Nanobody substitutions against a Bacillales zona occludens toxin domain protein

The target, a zona occludens toxin N-terminal domain-containing protein from Bacillales: MNVMAFTGFLGSGKTAGASVFAKAYQQRSGCTLYSNYGLQGAKMFSKLDDFKDIARQPSSILVLDEAHMDFDARSFSSNHVKFFTQVSYYLRKMRCTLILTTPNFGDIDSRIRGITNILVQVTKRNGYFYYDMFDLQSDRFLKTMRFRVENLEYYGEQIFDTTKMVTPIEIPDKKGDFKDFLDELKLISENYSVSAARQSPLAVGV

The starting binder, a 114-residue nanobody: DVQLQESGGGLVQAGGSLRLSCAASGSITDMNRVGWWRQAPGKEREFVARIDEDGNKRLADSVKGRFTISIDSAENTLALQMNRLKPEDTAVYYCFALHDIYYWGQGTQVTVSS

This is the structural model for those sequences.
């Protein structure tokens, strides 16, 4: 699994839920955590070049809040298209799980929608946040998780600033700069796989 | 906001056929996917069939060869043709659409008697 999306209206608990999921997954796996919104315990992710740091980690989780600002279906940069046409490949090569939040899953570029493994529909009712999880690749309902609103909001205030505005990821405009980024990213990922194989015959490619 | 209304459910003998219909308030052809789930008493909700935004169809293995899913773009309706029905097909059938979130109809009862 490489891509998980939290969808729901503003104030529905999608960012808090994504944050809880990411931190719980980090604790179980030991992944390095990255975010674009100042999640506690995460390294800041603000530009495409930051994927080089991700590629050097054994495994990583990247949480992108308000991902529709970066993946808007109506915004077509040549470099956006090139990267996101093969985003599943790149995430796998970097051993990176992407978690994103959006108010409207339909506003996300169709290429990102097409590789989304898990969709989490977030609603708020009867004093609870509900997280209905769907496997989009197999068309299966997985489960519903719920948290009391006051508990999750209190926890969220401890781990990120709910008032902070998220800005779009900086992506190189020039084709040569973007190609150089992709070439370097591939090299870093290839060198990691060789190094991991030499350190442990049983730890190749996981 | 998408509103979905199912119709066509009922009681049928094993081996019989039913056609379910789902009317939608929003354009069905603009959805990420549209389809049918069902829920039998005491069981989890189960995927039946869907059409994605590219027009690709997927059906559950339990209904392949017996059920057909289609869209009538002019009527803005989704249909499920159910042939060679079995008692195991007895369930409440829900129309769904994925746009910004999942939307569900109220469901229509299908009962297959032996």
């Amino acid at each position: 699994m490489n891509v998980m999306a939290f969808t729901g209206f503003l104030g529905s608990g999608k960012t808090a839920g994504a944050s809880v999921f990411a931190k719980a997954y980090q604790q179980r796996s030991g992944c390095t955590l990255y975010s674009n919104y100042g999640l506690q315990g995460a390294k800041m992710f603000s530009k495409l070049d930051d994927f080089k740091d991700i590629a050097r980690q054994p495994s990583s989780i990247l949480v992108l809040d308000e991902a529709h600002m970066d993946f808007d279906a109506r915004s077509f940069s040549s470099n956006h298209v090139k990267f996101f046409t093969q985003v599943s490949y790149y995430l796998r090569k970097m051993r990176c799980t992407l978690i994103l939040t959006t108010p409207n899953f339909g506003d996300i570029d169709s290429r990102i929608r097409g590789i989304t493994n898990i969709l989490v529909q977030v609603t708020k009712r009867n004093g609870y946040f509900y997280y209905d999880m769907f496997d989009l690749q197999s068309d299966r309902f997985l489960k519903t998780m719920r948290f009391r609103v006051e508990n999750l909001e209190y926890y969220g205030e401890q781990i990120f600033d709910t008032t902070k505005m998220v800005t779009p990821i900086e992506i190189p405009d020039k084709k040569g700069d973007f190609k150089d980024f992709l070439d370097e990213l591939k090299l870093i990922s290839e060198n990691y796989s060789v190094s991991a194989a030499r350190q442990s015959p049983l730890a190749v490619g996981v | 906001d998408v509103q979905l209304q199912e119709s066509g459910g009922g009681l049928v003998q094993a081996g019989g056929s039913l056609r379910l219909s789902c009317a939608a308030s929003g354009s069905i052809t603009d959805m990420n996917r549209v389809g049918w789930w069902r829920q039998a008493p005491g069981k989890e909700r189960e995927f039946v069939a869907r059409i994605d935004e590219d027009g690709n169809k997927r059906l559950a293995d339990s209904v392949k060869g017996r059920f057909t899913i289609s869209i009538d773009s002019a009527e803005n309706t989704l249909a499920l043709q159910m042939n060679r029905l079995k008692p195991e097909d007895t369930a409440v059938y829900y129309c769904f659409a994925l746009h910004d979130i999942y939307y569900w109809g109220q469901g229509t009862q299908v009962t297959v008697s032996s």

The site combines a strand surface bearing target Thr7, Leu119, Gln121 and Phe134, a stretch running from Pro103 into a helix at Phe105 and Gly106, and a turn from Leu136 to Asp139. Residues are numbered sequentially along each chain, without an antibody scheme. All structures and binding effects here come from computation, and none has been measured.

In the starting complex, the binder's CDR3 runs from Leu98, against target Phe105 and Leu119, to Tyr102, against Leu119 and Phe134. Binder Arg33, Arg50 and Arg58 form salt bridges with target Asp139, while binder Glu53 pairs with target Arg113. Framework residues Trp37, Phe47 and Trp104 cover the area around target Phe134 and Asp139 to Phe141.

1. The Y102T mutant is predicted to engage the target about as strongly as the starting design, which remains the best design so far. Threonine gives up the tyrosine's packing on target Leu119 and Phe134, but keeps the backbone hydrogen bond to Gln121 and adds a side-chain one. Binder Trp37 and Leu98 also pick up packing on target Asp139 and Leu136, respectively. These gains plausibly offset the loss of the ring.

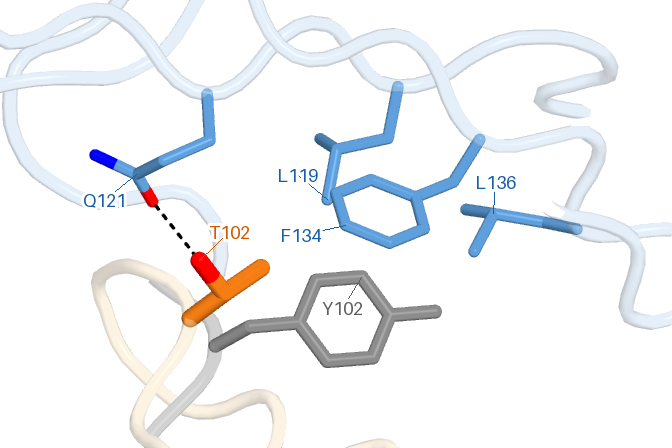
Y102T beside target Leu119, Gln121 and Phe134, with the old side chain in gray, the new one in orange and target residues in blue. Only one of the repeated predictions is pictured each time, with dashes for its possible hydrogen bonds; the discussion ignores those that don't recur across predictions.

2. Carrying Y102I, the modelled complex appears far more stable than with the best design so far, and the substitution is kept. Isoleucine retains the packing on target Leu119 and Phe134 and the backbone bond to Gln121, and now packs on Gln121 too. Binder Ile101 shifts from Gln121 to target Thr7, and Leu98 reaches Leu136, as it does with threonine. A compact, branched hydrocarbon seems to fit here better than tyrosine, while supplying nonpolar surface that threonine lacks.

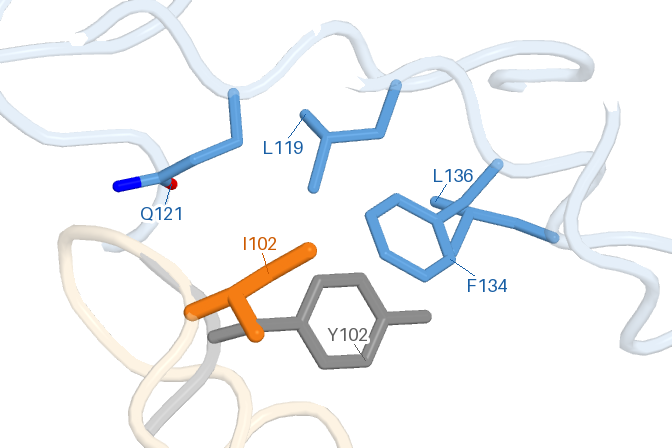
Y102I with target Leu119, Gln121, Phe134 and Leu136.

3. With D100Y+I102F, predicted affinity falls far below that of the best design so far. No reliable binding pose emerges, so there are no new contacts to inspect. Binder Asp100 had packed on target Asn104 and made backbone hydrogen bonds to Thr7 and Phe105, while Ile102 sat against Leu119, Gln121 and Phe134. Either ring could crowd its surroundings, and the pair does not tell us which matters.

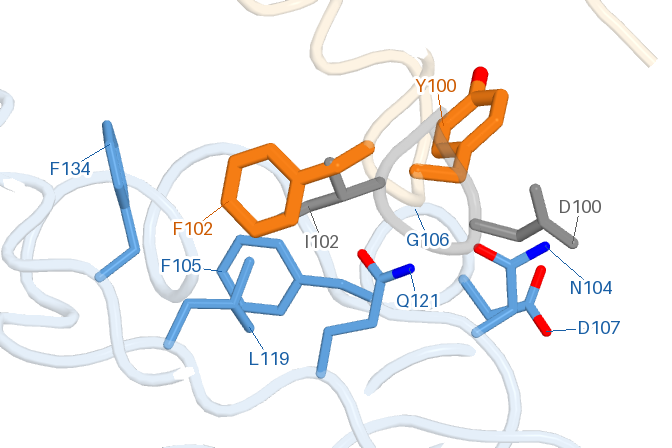
D100Y+I102F, with target Asn104 to Asp107, Leu119, Gln121 and Phe134.

4. The D100N mutant is expected to bind about as strongly as the best design so far, so Asp100 stays. Asparagine reproduces the packing on target Asn104 and the backbone bonds to Thr7 and Phe105. Since the amide is nearly the same shape as the carboxylate but neutral, a negative charge appears dispensable at this position.

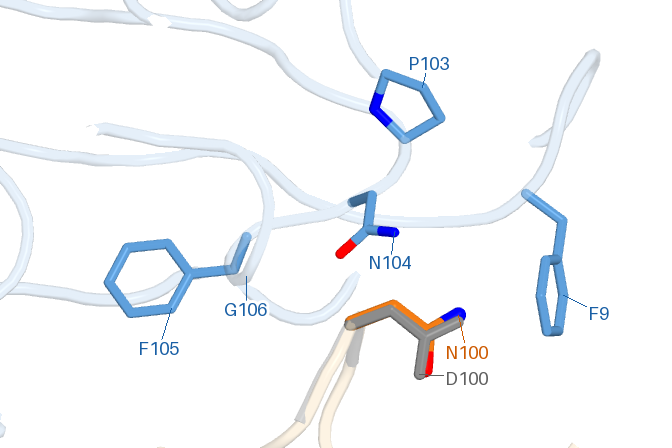
D100N near target Phe9 and Pro103 to Gly106.

5. Carrying R50I+I101T, the computed complex looks far less stable than with the best design so far, and the binder has no dependable placement. Isoleucine cannot replace the salt bridge from binder Arg50 to target Asp139, and threonine offers less nonpolar surface where Ile101 lay on target Thr7 and Phe9. Both are plausible costs, but their shares cannot be separated.

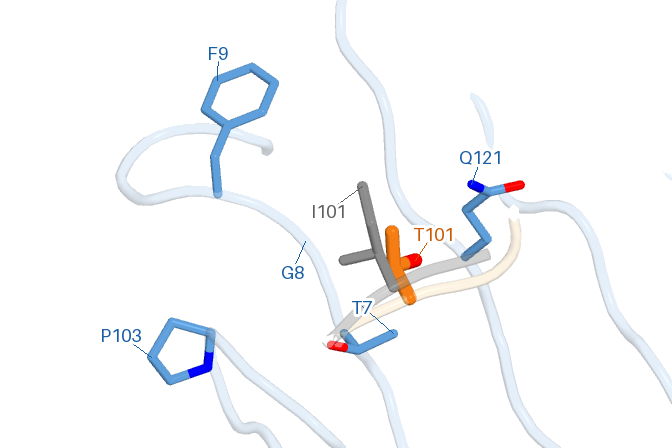
The I101T substitution, with target Thr7, Gly8, Phe9 and Gln121.

6. For R33T+D100A, predicted affinity decreases relative to the best design so far. Binder Arg33 had bridged to target Asp139, packed on Leu136 and hydrogen-bonded to its backbone, whereas threonine makes no lasting contact. Ala100 keeps the aspartate's contacts. Elsewhere, binder Arg58 loses its bond to the target Ser138 backbone and Leu98 leaves Leu136, while binder Asn32 and Glu44 gain packing on target Arg113 and Phe141, respectively. The contacts point toward the missing arginine, although the alanine may contribute.

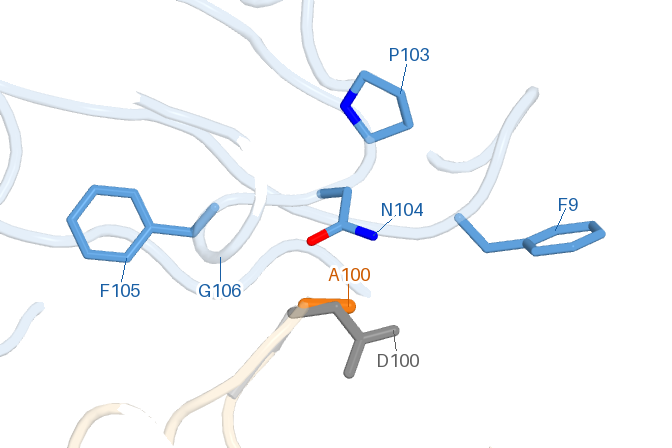
The D100A substitution, with target Phe9 and Pro103 to Gly106.

7. The D100L+I101R mutant is predicted to engage the target far less strongly than the best design so far. Leu100 still packs on target Asn104 and bonds to the Phe105 backbone, but its backbone bond to Thr7 is gone. Arg101 keeps the isoleucine's contact with target Phe9 and loses that with Thr7. This part of CDR3 thus seems to release Thr7, and either substitution could be responsible.

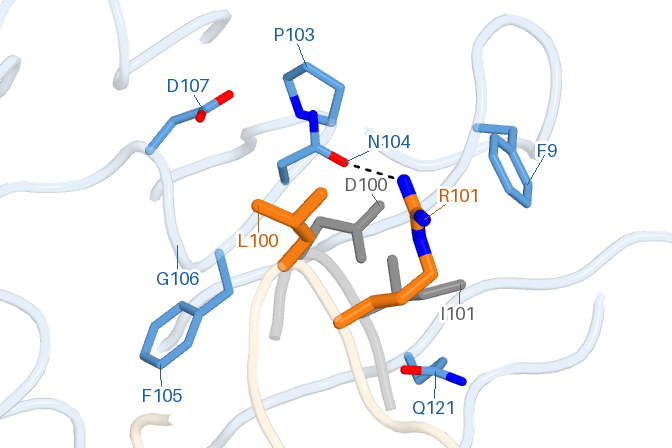
D100L+I101R, with target Phe9, Pro103 to Asp107 and Gln121.

8. Carrying H99R+D100E, the modelled complex appears more stable than with the best design so far, and both substitutions join Y102I. Arg99 keeps the histidine's backbone bond to target Gly106, and Glu100 keeps the aspartate's contacts with Thr7, Asn104 and Phe105. The only addition is binder Asn32 packing on target Arg113, which also occurs in mutant 6. The contacts therefore do little to explain the gain, and neither substitution can be credited alone.

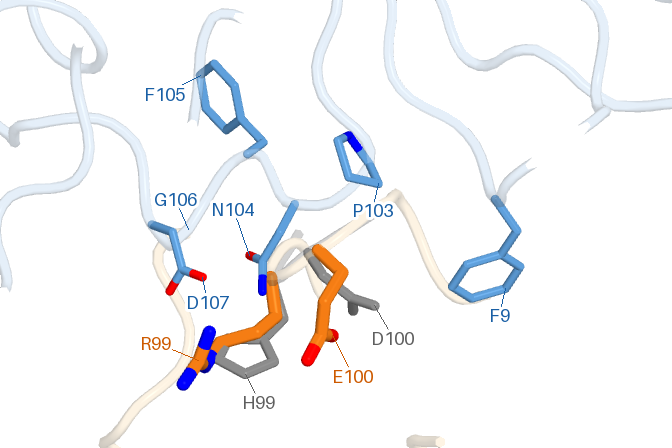
H99R+D100E, with target Phe9 and Pro103 to Asp107.

9. With E100W, computed affinity drops far below that of the best design so far. Tryptophan preserves the glutamate's backbone bonds and its packing on target Asn104, and only the neighbouring binder Ile101 loses a contact, with target Gly8. That is little change for so large a penalty. A bulky, mostly nonpolar ring may be poorly accommodated beside Asn104, even with the backbone in place.

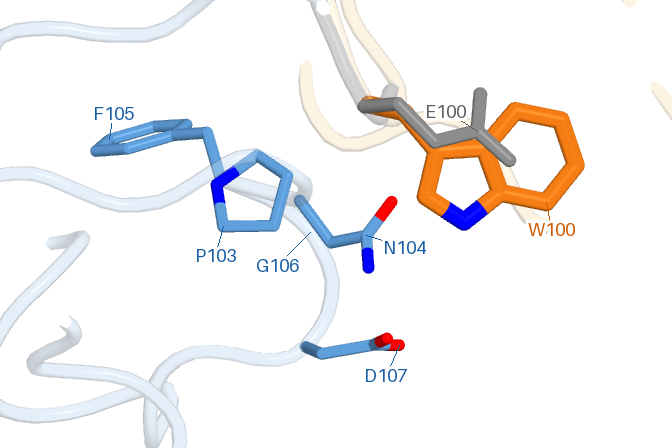
E100W beside target Pro103 to Asp107.

10. The N32A+R58K mutant is expected to bind less strongly than the best design so far. Alanine only grazes target Arg113, on which binder Asn32 had packed. Lys58 keeps the packing and salt bridge with target Asp139, but loses the arginine's hydrogen bonds to the backbone of Gln137 and Ser138. Arginine's broad guanidinium group can serve several acceptors at once, so charge alone may not suffice, though the shortened residue 32 could also account for the decline.

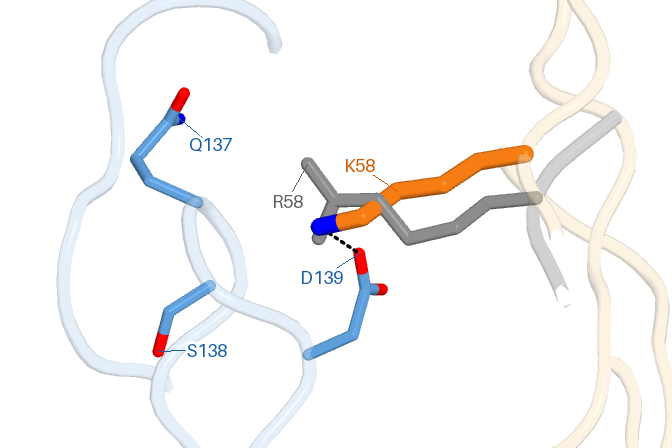
The R58K substitution, with target Gln137, Ser138 and Asp139.

11. Carrying R50K+E100Y, the predicted complex is far less stable than with the best design so far and settles into no trustworthy arrangement. Lysine could in principle keep binder Arg50's salt bridge to target Asp139. Tyrosine again puts a ring beside target Asn104, where tryptophan alone is costly. Position 100 is the likelier cause, which leaves the lysine's effect unknown.

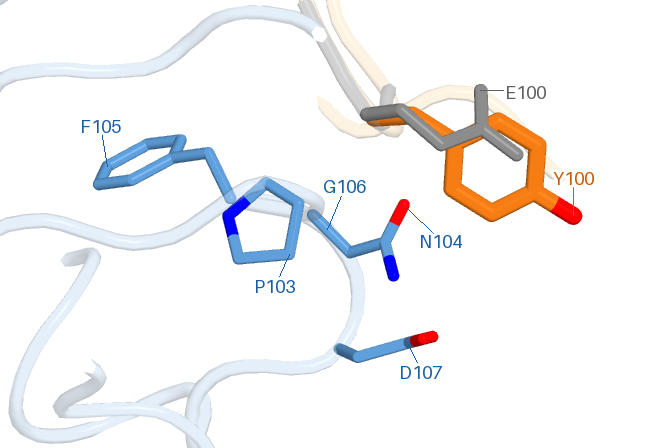
The E100Y substitution, with target Pro103 to Asp107.

12. For E100L, predicted affinity decreases sharply from the best design so far, and no convincing pose remains. This isolates the replacement of the glutamate that lay against target Asn104. Leucine is similar in size, so bulk alone is an unlikely explanation. Together with the aspartate, asparagine and tryptophan results, this suggests that the position prefers a modestly sized polar side chain.

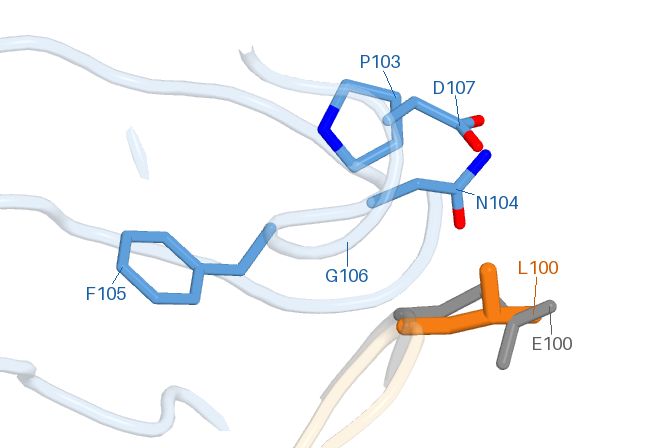
E100L with target Pro103 to Asp107.

13. The L98Y mutant is predicted to engage the target far more weakly than the best design so far, with its position on the target left uncertain. Binder Leu98 had nestled against target Phe105 and Leu119. A longer, rigid ring ending in a hydroxyl probably fits that nonpolar space badly, though there is no dependable structure to confirm it.

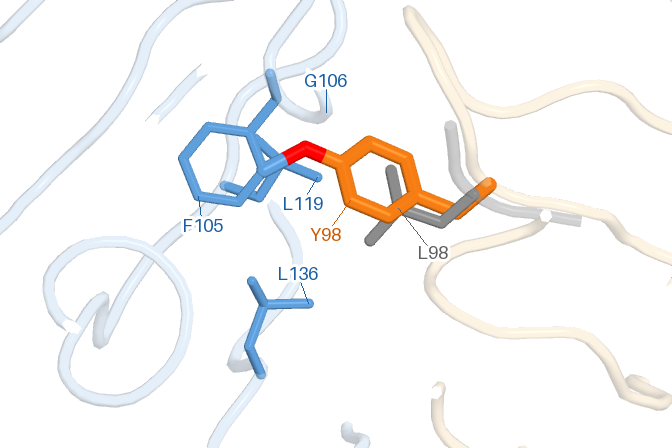
L98Y among target Phe105, Gly106, Leu119 and Leu136.

14. Carrying E100L+Y103L, the computed complex appears far less stable than with the best design so far, again without a well-defined pose. Binder Tyr103 had only brushed target Phe9. Because E100L alone produces the same kind of loss, this mutant says little about position 103.

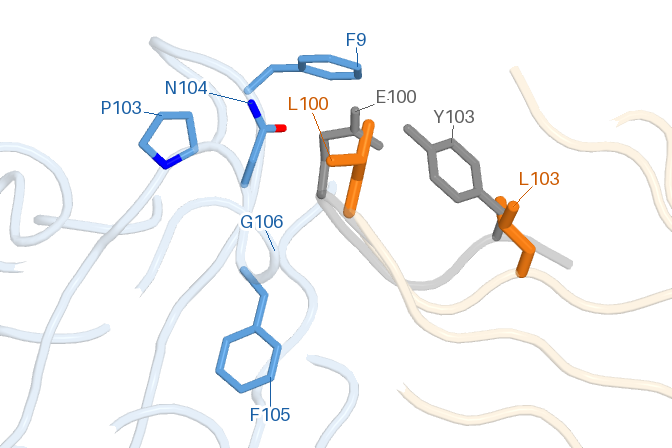
E100L+Y103L, with target Phe9 and Pro103 to Gly106.

15. With N32I+N56K, predicted affinity rises above that of the best design so far, and both substitutions are kept. Ile32 retains the asparagine's packing on target Arg113 and also reaches Phe105, while binder Arg50 adds packing on Asp139. Position 56 makes no persistent target contact as either asparagine or lysine. Extra nonpolar contact with Phe105 is the natural reading, but an indirect contribution from the lysine cannot be excluded.

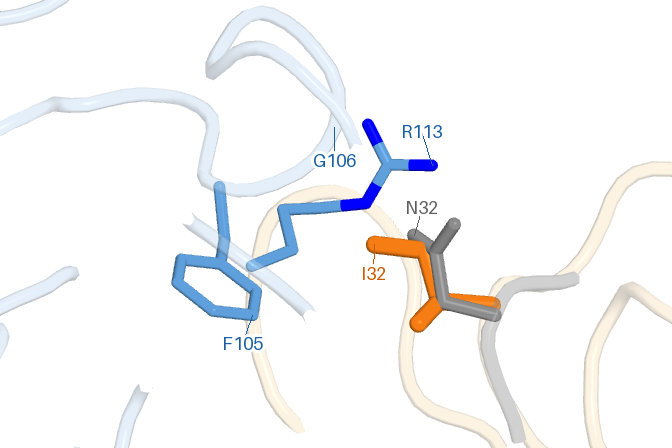
The N32I substitution, with target Phe105, Gly106 and Arg113.

16. The L98W mutant is expected to bind far less strongly than the best design so far. Tryptophan keeps the leucine's contacts with target Phe105 and Leu119 and extends to Leu136, while binder Ile32 and Arg45 gain packing on target Gly106 and Phe141, respectively. However, binder Arg33 loses both its packing and its hydrogen bond with Leu136, and Arg50 no longer packs on Asp139. The ring seems to win its contact at Arg33's expense. As with tyrosine, the space appears too tight for a large aromatic.

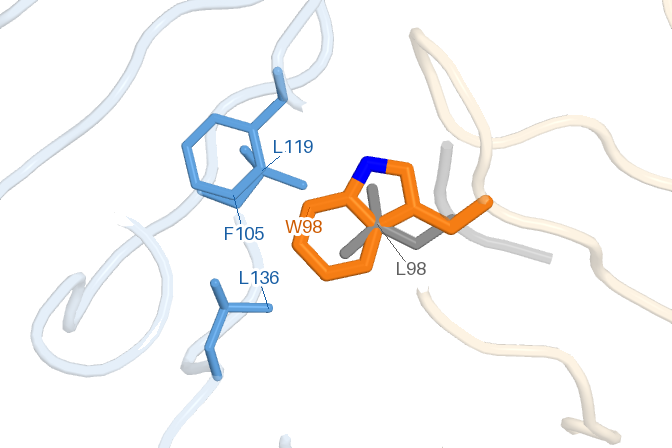
L98W with target Phe105, Leu119 and Leu136.

The best design overall is mutant 15, carrying N32I+N56K+H99R+D100E+Y102I. It is predicted to bind far better than the starting nanobody, and its interface is modelled with confidence.

Its sequence: DVQLQESGGGLVQAGGSLRLSCAASGSITDMIRVGWWRQAPGKEREFVARIDEDGKKRLADSVKGRFTISIDSAENTLALQMNRLKPEDTAVYYCFALREIIYWGQGTQVTVSS

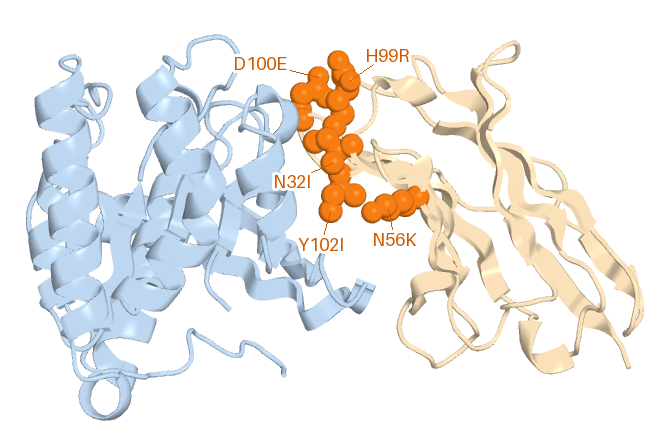
The final complex, with the target in pale blue, the binder in pale orange and the side chains that differ from the start as orange spheres.

Against this target, the predictions favor compact aliphatic side chains on the nonpolar surface. The clearest cases are binder Ile102 against target Leu119 and Phe134, and Leu98 against Phe105 and Leu119. Binder Ile32, on target Phe105 and Arg113, and Ile101, on Thr7 to Phe9, fit the same pattern, though their evidence comes from paired substitutions. Binder position 100 calls for a polar residue such as aspartate, asparagine or glutamate, with the CDR3 backbone bonded to target Thr7, Phe105, Gly106 and Gln121. Arg99 and Lys56 are compatible, but their individual value is unknown.

The predictions also favor keeping binder Arg33, Arg50 and Arg58 around target Asp139, although none was changed alone. The binder's Glu53 salt bridge to target Arg113 and the packing by framework Trp37, Phe47 and Trp104 persist in the final design but remain untested. The substitutions to avoid are large aromatics at binder position 98, and leucine or aromatics at position 100.